# Fitting a nanobody to a helical face of a DUF2913 protein

A surface that mixes greasy and charged side chains poses an awkward problem: a binder has to cover the hydrophobic parts while compensating any polar groups it takes out of water. The target here, a DUF2913 family protein from Providencia, offered such a surface, with aromatic rings and leucines set among the acids and amides of its helices.

The target sequence: MTSKLKSRLEYLWRSCCCDIASQSDLFRLTYATELLKDLGWDSVVLSDDRWQKMIAKKPRVTATPTFYVTASALTTGFSDDGKQIDSVEFWVLGDKAQFSEVIKQHHLQGEFDDSLPRYHLLPL

The starting nanobody: QLQLVESGGGLVQAGGSLRLSCTASGSYYNIGWFRQGPGKEREFVAYILVDSGSTYYADSVKGRFTISRDNAKNTLYLQMNSLKSEDTAVYYCAAYPRDWPSERVWGKGTRVTVSS

Computed backbone of the complex, before any changes:
Amino acid sequence: MTSKLKSRLEYLWRSCCCDIASQSDLFRLTYATELLKDLGWDSVVLSDDRWQKMIAKKPRVTATPTFYVTASALTTGFSDDGKQIDSVEFWVLGDKAQFSEVIKQHHLQGEFDDSLPRYHLLPL
Amino acid sequence: QLQLVESGGGLVQAGGSLRLSCTASGSYYNIGWFRQGPGKEREFVAYILVDSGSTYYADSVKGRFTISRDNAKNTLYLQMNSLKSEDTAVYYCAAYPRDWPSERVWGKGTRVTVSS
């Protein structure tokens, strides 16, 4: 398991039919998620059905920090040219401060729920 | 276009120290050090987040290596202390640029050899 190309999040973003301009919100999100993976995080892209089942089980942090997002959230949250047009929800099992700091480093914005490990990536 | 140039590699005895430099010719969102040992895959060594100054290290180098940055010179450093033979590798700096290209940019690397 050595290639970043296995990430469904990365794969979906790079399968766009046109080059996304540097500095797009989606490319900056990709930069942030790649940094998180370098820091040891797993990334998981789920269907809506698997998302609901995961939330219902209330998963706990394991040895490997992991963030989850749905394919539908990524599709509806970004325009075809990579601008964020709606909020995107992540479920984050790991160091929340690290996750938030990495996102902010890439000039994106978001916030965690008070009680749930749910992060809302927000349009600028 | 962002370019990264590493320097400071060399031959050093185990237990010794080296300081690597990486000079950047542009701006980036994040920057860090990676290394590739003989017959091994490239691995993460250290990151610095330029806005906050927060640093992150691979477990294998914690306490021995220190990443830092000189903003005025746009230069990244890696201070490597208590070097071990396992630290023998080509060291690369890598960064995600603010401008094109829309992918990670790598330097050509600088070789560090730690002899026993």
């Amino acid at each position: 398991m050595t290639s970043k190309l296995k990430s469904r999040l990365e794969y979906l973003w790079r399968s766009c039919c046109c080059d996304i301009a540097s500095q797009s919100d989606l490319f900056r999100l990709t930069y942030a998620t790649e940094l998180l993976k370098d820091l040891g995080w797993d990334s998981v892209v789920l269907s809506d059905d698997r998302w609901q089942k995961m939330i219902a089980k209330k998963p706990r942090v394991t040895a490997t920090p992991t963030f989850y997002v749905t394919a539908s959230a990524l599709t509806t949250g970004f325009s075809d040219d990579g601008k964020q047009i709606d909020s995107v929800e992540f479920w984050v099992l790991g160091d929340k401060a690290q996750f938030s700091e990495v996102i902010k480093q890439h000039h994106l914005q978001g916030e965690f729920d008070d009680s749930l490990p749910r992060y809302h990536l927000l349009p600028l | 276009q962002l370019q990264l140039v590493e320097s400071g590699g060399g031959l050093v005895q185990a237990g010794g120290s080296l300081r690597l430099s990486c000079t950047a010719s542009g701006s980036y969102y994040n920057i860090g050090w990676f290394r590739q040992g003989p017959g091994k895959e490239r691995e993460f060594v250290a990151y610095i987040l330029v806005d906050s100054g927060s640093t992150y290290y691979a477990d294998s180098v914690k306490g021995r290596f220190t990443i830092s940055r000189d903003n005025a010179k746009n230069t990244l450093y890696l201070q490597m202390n208590s070097l071990k033979s396992e630290d023998t590798a080509v060291y690369y700096c890598a960064a995600y640029p603010r401008d094109w290209p829309s992918e990670r940019v790598w330097g050509k690397g600088t070789r560090v050899t730690v002899s026993s």

All the structures and outcomes below were computed from models of the interface, and none was measured. Numbering is sequential along each chain and follows no antibody scheme.

At the start, binder Tyr96 lay against target Tyr31 and Glu34, binder Tyr47 covered target Leu35 and Asp38, and binder Tyr56 hydrogen-bonded to target Glu101. Each variant was built on the best design so far, the incumbent, and compared with it. Mutations and headings always refer to binder positions.

## 1. Position 96

Arginine in place of Tyr96 brought a large predicted loss. The tyrosine had rested on target Tyr31 and Glu34. Arginine might seem a natural partner for the glutamate, but the variant could not be placed reliably, so no new contacts explained the result.

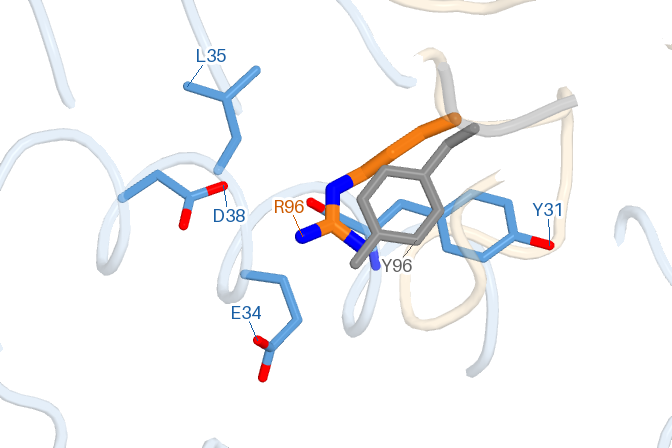
Arginine in place of Tyr96, overlaid on the earlier pose, with the old side chain gray, the new one orange and target Tyr31, Glu34, Leu35 and Asp38 blue. Only one of the repeated predictions is pictured each time, with dashes for its possible hydrogen bonds; some don't hold up in repeat predictions, and the text doesn't count them.

## 2. Positions 50 and 56

With asparagine in place of Val50 and leucine in place of Tyr56, computed binding hardly moved, and neither was kept. Hydrogen bonds from these positions to target Gln105 and Glu101 disappeared. In the shifted pose, however, binder Leu56 and Leu49 met target Leu35, and binder Asp51 formed a salt bridge with target Arg28, perhaps an even trade.

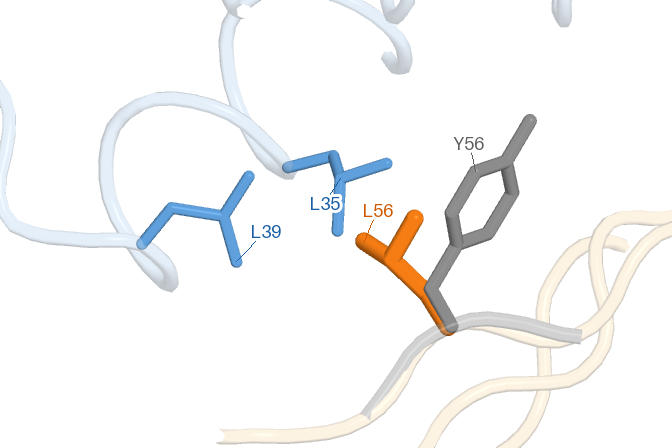
Leucine in place of Tyr56, beside target Leu35 and Leu39.

## 3. Positions 97 and 100

Leucine in place of Pro97 and glutamine in place of Trp100 gave a predicted gain, and both were carried forward. The pose shifted, and where proline had only grazed target Tyr31, the leucine backbone hydrogen-bonded to it. Replacing proline frees the backbone and restores its amide hydrogen, which may have helped. The glutamine brushed target Phe27 and Tyr31, whereas tryptophan had made no consistent contact. Neither mutation was tested alone.

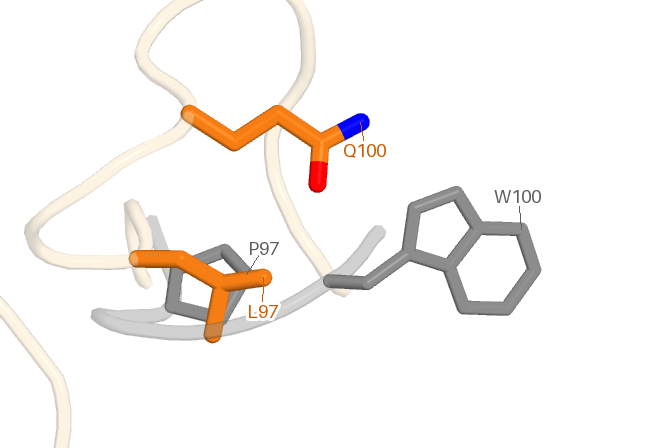
Glutamine in place of Trp100 and leucine in place of Pro97, with no target residue near enough to draw.

## 4. Positions 29, 101 and 102

A variant with asparagine in place of Tyr29, alanine in place of Pro101 and valine in place of Ser102 scored far below the incumbent. It had no dependable pose. The proline had nestled among target Trp13, Phe27, Thr30 and Tyr31, so shrinking it was a plausible cause. But the tyrosine had also touched target Tyr31 and His106, and the serine target Lys6 and Glu10.

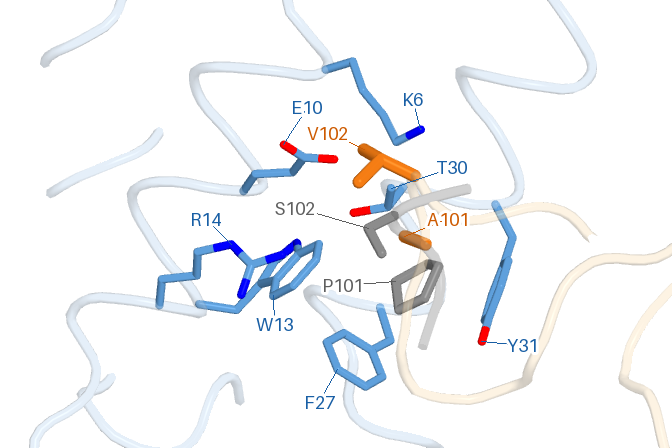
Alanine in place of Pro101 and valine in place of Ser102, overlaid on the earlier pose near target Lys6, Glu10, Trp13 and Phe27.

## 5. Positions 96, 98 and 102

Lysine in place of Tyr96, glutamate in place of Arg98 and glycine in place of Ser102 left the modelled interaction about as strong as before. These positions abandoned target Tyr31, Glu34 and Lys6 for a different pose, with the new lysine bridging to target Glu89 and the glutamate to target Lys58. The tie therefore said little about the original site, and the incumbent stayed.

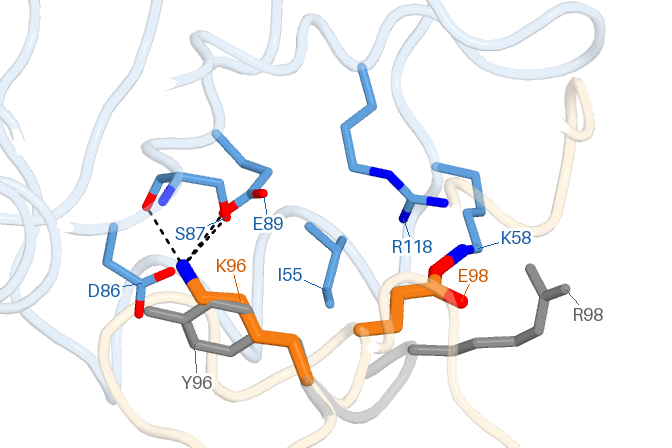
Lysine in place of Tyr96 and glutamate in place of Arg98, near target Ile55, Lys58, Ser87 and Glu89.

## 6. Positions 96 and 100

Given arginine in place of Tyr96 and arginine in place of Gln100, the nanobody was predicted to bind much worse. Binder Arg96 made salt bridges to target Glu34 and Asp38 but gave up the tyrosine's contact with target Tyr31. Binder Arg100 found no lasting partner.

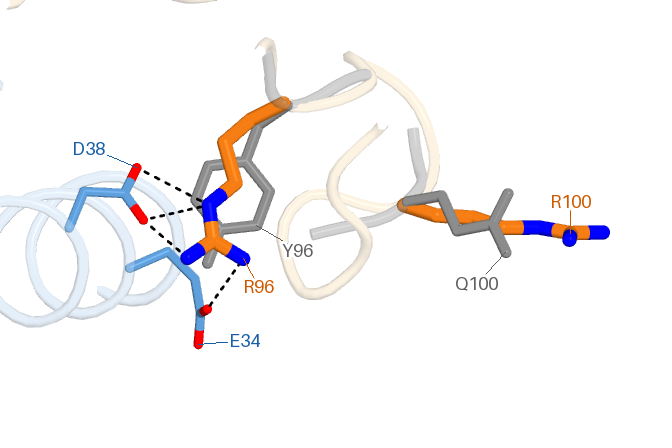
Arginines in place of Tyr96 and Gln100, with target Glu34 and Asp38.

## 7. Positions 47, 102 and 104

Arginine in place of Tyr47, leucine in place of Ser102 and histidine in place of Arg104 sent computed binding sharply down. The old residues had supplied packing against target Leu35, a backbone hydrogen bond to target Lys6 and a salt bridge to target Asp38, respectively. Histidine, being mostly uncharged, would be a poor substitute in that bridge, but with no trustworthy pose the cause remained open.

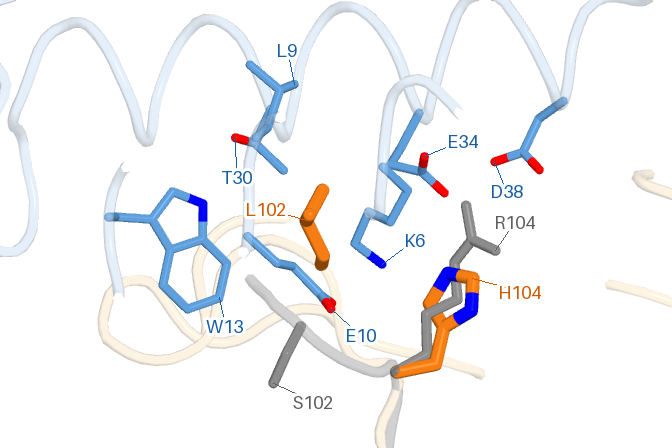
Leucine in place of Ser102 and histidine in place of Arg104, overlaid on the earlier pose near target Lys6, Glu10, Glu34 and Asp38.

## 8. Position 96

Arginine in place of Tyr96, now alone on the current incumbent, made the modelled interaction much weaker. It again paired with target Glu34 and Asp38 and left target Tyr31, while binder Tyr47 also engaged target Asp38. Charged groups are costly to strip of water, and in this setting the salt bridges apparently did not repay the lost aromatic packing.

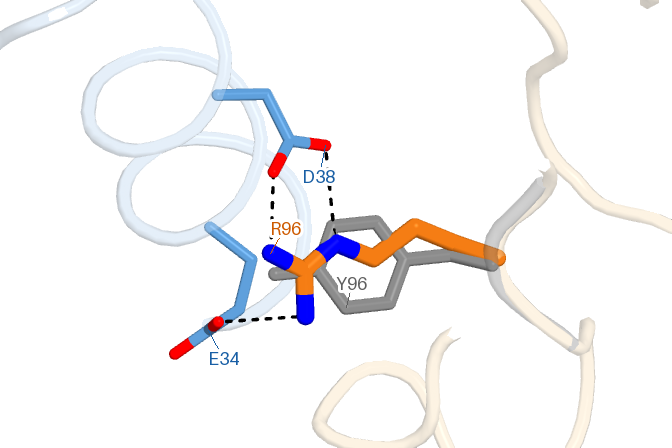
Arginine in place of Tyr96, beside target Glu34 and Asp38.

## 9. Positions 96, 102 and 103

Combining arginine in place of Tyr96, leucine in place of Ser102 and tyrosine in place of Glu103 produced a large predicted loss. The glutamate had no regular target partner, but the other replaced residues had touched target Tyr31, Glu34, Lys6 and Glu10. No convincing pose emerged to show what became of those contacts.

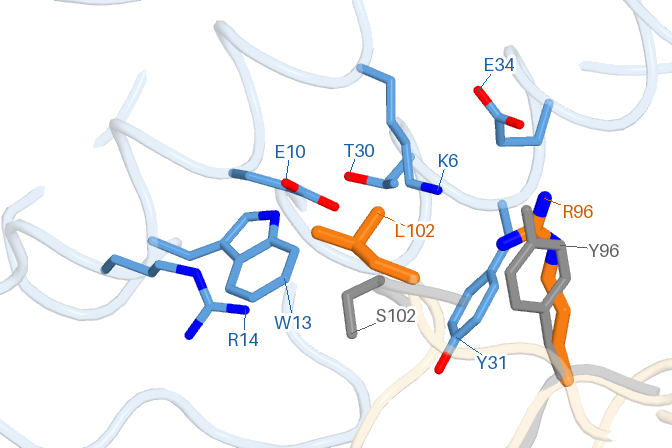
Leucine in place of Ser102 and arginine in place of Tyr96, overlaid on the earlier pose near target Lys6, Glu10, Tyr31 and Glu34.

## 10. Position 99

With glycine in place of Asp99, computed binding went up, and this became the incumbent. The aspartate had only skimmed target Ser22, Phe27 and Tyr31. Glycine took over a backbone hydrogen bond to target Tyr31 from binder Arg98. Its flexibility, or the removal of a charge beside aromatic rings, may have let the loop settle better.

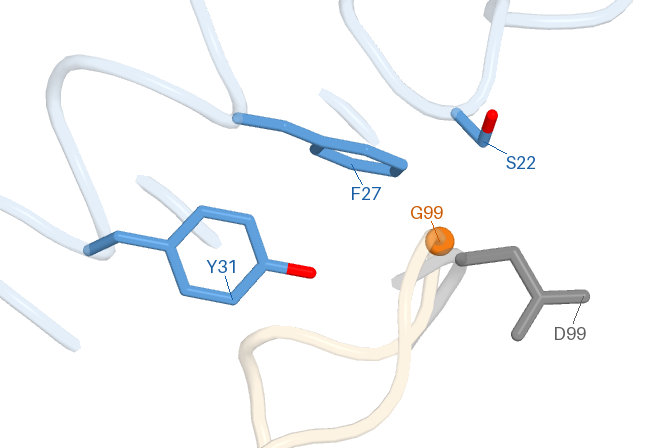
Glycine in place of Asp99, near target Ser22, Phe27 and Tyr31.

## 11. Positions 29, 30 and 98

Methionine in place of Tyr29, glutamine in place of Asn30 and tyrosine in place of Arg98 together scored far below the incumbent. Methionine reached beyond target Tyr31 to Cys18, Asp19 and Ile20, glutamine hydrogen-bonded to target His106, and tyrosine leaned on target Gln23. Meanwhile, binder Pro101 lost target Trp13, possibly a more valuable contact than those gained.

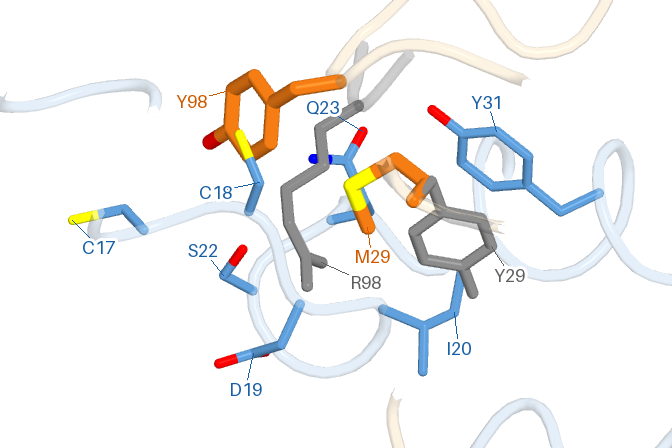
Methionine in place of Tyr29 and tyrosine in place of Arg98, near target Cys18, Ile20, Gln23 and Tyr31.

## 12. Positions 56 and 96

With phenylalanine in place of Tyr56 and arginine in place of Tyr96, the modelled interaction got much weaker. Phenylalanine kept target Leu35, Leu39 and Val102 but lost Glu101. Arginine once more exchanged target Tyr31 for salt bridges to Glu34 and Asp38. Nearby, binder Pro101 parted from target Trp13, and binder Ser102 lost its bond to target Lys6.

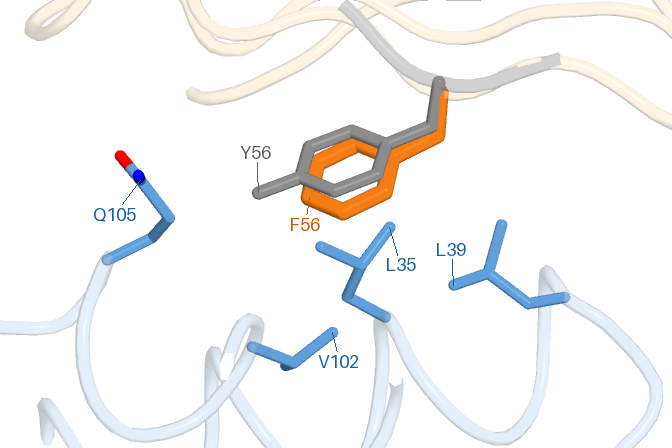
Phenylalanine in place of Tyr56, among target Leu35, Leu39, Val102 and Gln105.

## 13. Position 56

Phenylalanine in place of Tyr56, by itself, was predicted to bind worse. The ring kept all its packing partners, but without a hydroxyl it could not hydrogen-bond to target Glu101. That missing bond was the likeliest cost.

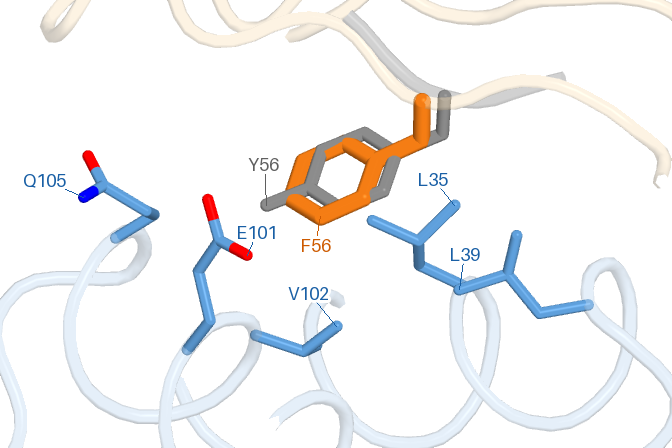
Phenylalanine in place of Tyr56, with target Leu35, Leu39, Glu101 and Val102.

## 14. Positions 100 and 102

Arginine in place of Gln100 and glycine in place of Ser102 led to a large predicted loss. The contacts did little to explain it: position 100 remained marginal, glycine kept the backbone bond to target Lys6, and only binder Ser54's packing against target Gln105 vanished.

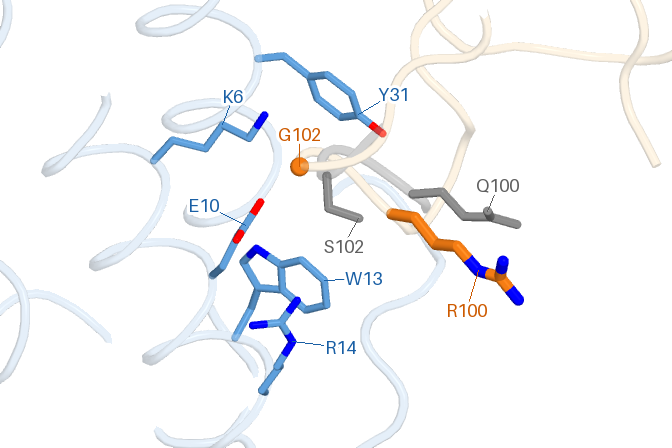
Glycine in place of Ser102 and arginine in place of Gln100, near target Lys6, Glu10, Trp13 and Tyr31.

## 15. Positions 47, 56 and 96

Threonine in place of Tyr47, phenylalanine in place of Tyr56 and arginine in place of Tyr96 scored above the incumbent, and all three were kept. Threonine still touched target Leu35, and phenylalanine traded target Glu101 for Gln105. This time arginine retained target Tyr31 while bridging to Glu34, and binder Ser102 gained a hydrogen bond to target Glu10.

Only the threonine separated this design from variant 12, so it made the difference in this combination. The smaller side chain may have given the arginine room to satisfy ring and acid together.

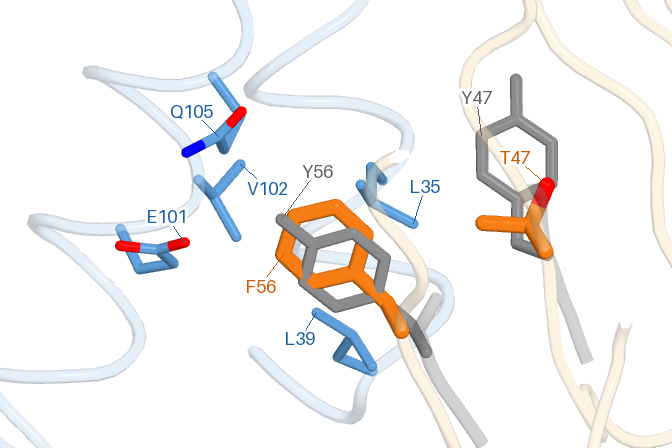
Phenylalanine in place of Tyr56 and threonine in place of Tyr47, near target Leu35, Leu39, Val102 and Gln105.

## 16. Positions 29, 96 and 98

With asparagine in place of Tyr29, glutamine in place of Arg96 and phenylalanine in place of Arg98, computed binding went down. Glutamine stayed against target Tyr31 but had no charge for the salt bridge to Glu34, and asparagine lost the tyrosine's hold on target His106. In the shifted pose, phenylalanine spread over target Cys18, Asp19, Ile20, Gln23 and Tyr31, apparently without making up the difference.

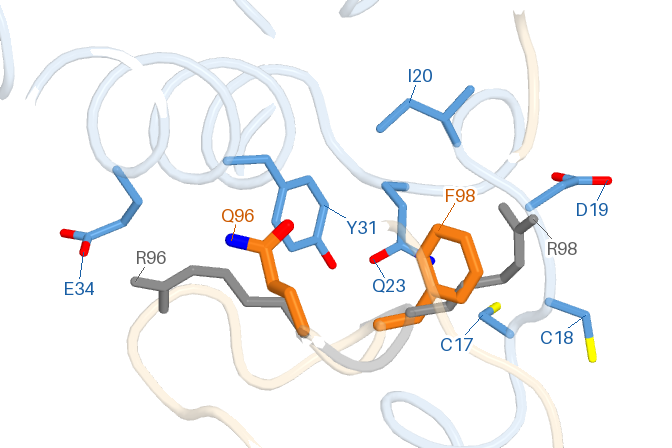
Phenylalanine in place of Arg98 and glutamine in place of Arg96, near target Ile20, Gln23, Tyr31 and Glu34.

## 17. Position 99

Aspartate in place of Gly99 left predicted binding essentially unchanged, and glycine stayed. The backbone bond to target Tyr31 simply returned to binder Arg98. Glycine's advantage in variant 10 thus seemed to depend on the surrounding sequence, in a way the contacts did not reveal.

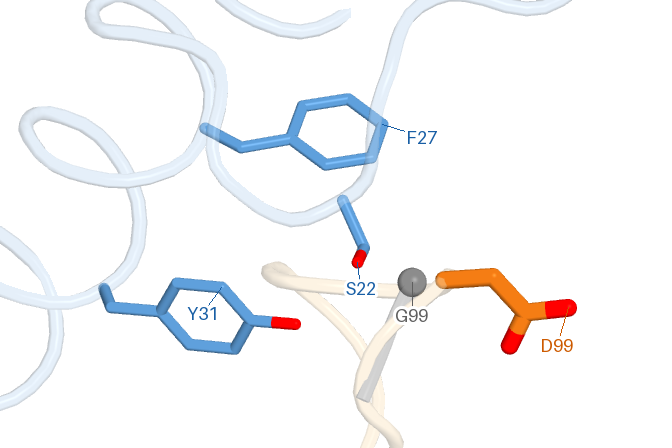
Aspartate in place of Gly99, near target Ser22, Phe27 and Tyr31.

## 18. Position 101

Arginine in place of Pro101 weakened the modelled interaction. Packing against target Trp13, Phe27, Thr30 and Tyr31 gave way to a backbone bond to that tyrosine, and binder Gly99 and Ser102 lost their own backbone bonds. The compact proline ring probably both filled this aromatic patch and held its neighbours in position.

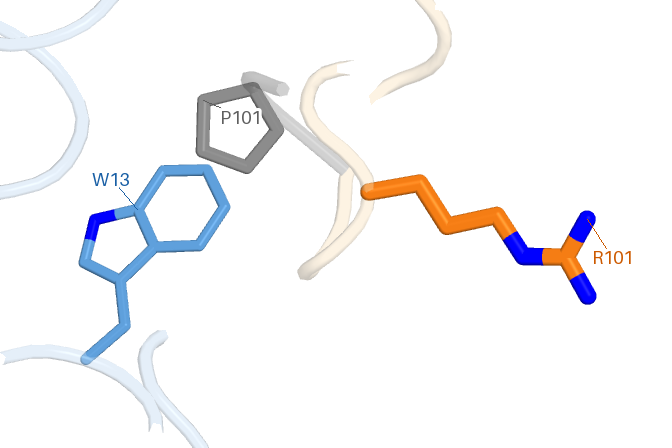
Arginine in place of Pro101, beside target Trp13.

## 19. Position 102

Aspartate in place of Ser102 scored about level with the incumbent and was not adopted. It kept the backbone bond to target Lys6 and added packing on Trp13, but replaced serine's hydrogen bond to target Glu10 with a close approach of like charges. Binder Arg96 also drew near the positive target Lys6. These effects may have cancelled.

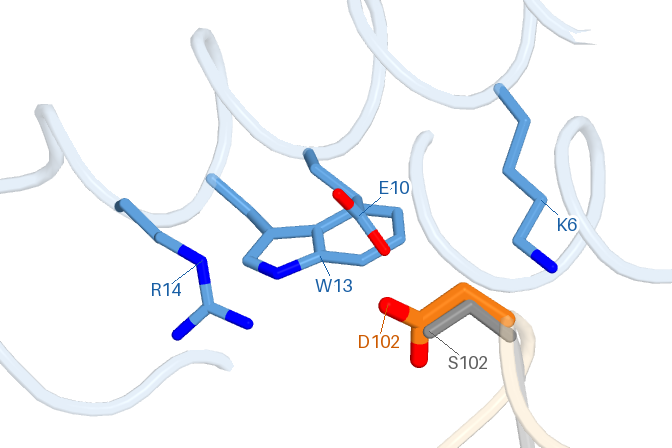
Aspartate in place of Ser102, with target Lys6, Glu10, Trp13 and Arg14.

## What this target wants from a binder

The best design was variant 15, predicted to bind far better than the start. It carried the new residues Thr47, Phe56, Arg96, Leu97, Gly99 and Gln100.

The final sequence: QLQLVESGGGLVQAGGSLRLSCTASGSYYNIGWFRQGPGKEREFVATILVDSGSTFYADSVKGRFTISRDNAKNTLYLQMNSLKSEDTAVYYCAARLRGQPSERVWGKGTRVTVSS

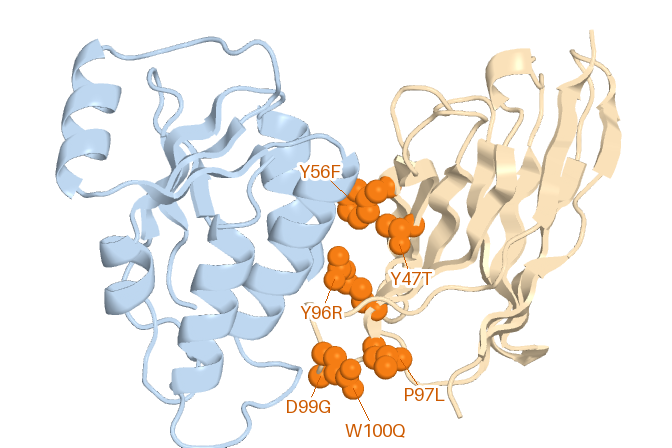
The final complex, with the target pale blue, the binder pale orange and the side chains that differ from the start as orange spheres.

The predictions favored a binder loop fitted closely around target Tyr31. That meant proline at 101 against the aromatic patch, backbone hydrogen bonds from positions 97 to 99, and a small polar residue at 102 beside target Lys6. Binder position 96 did best when it engaged both target Tyr31 and Glu34, either as tyrosine or as arginine accompanied by Thr47.

Around target Leu35 and Leu39, the favored designs provided hydrophobic cover from binder positions 44, 47 and 56. Although phenylalanine ended up at 56, the direct comparison preferred tyrosine. The final interface also retained binder Tyr29 against target Tyr31 and His106, and binder Arg104 paired with target Asp38, though neither was tested alone.

The predictions argued against giving up target Tyr31 for extra salt bridges, putting a long charged side chain at binder position 101, or reaching toward target Cys18 through Ile20 at the expense of central contacts.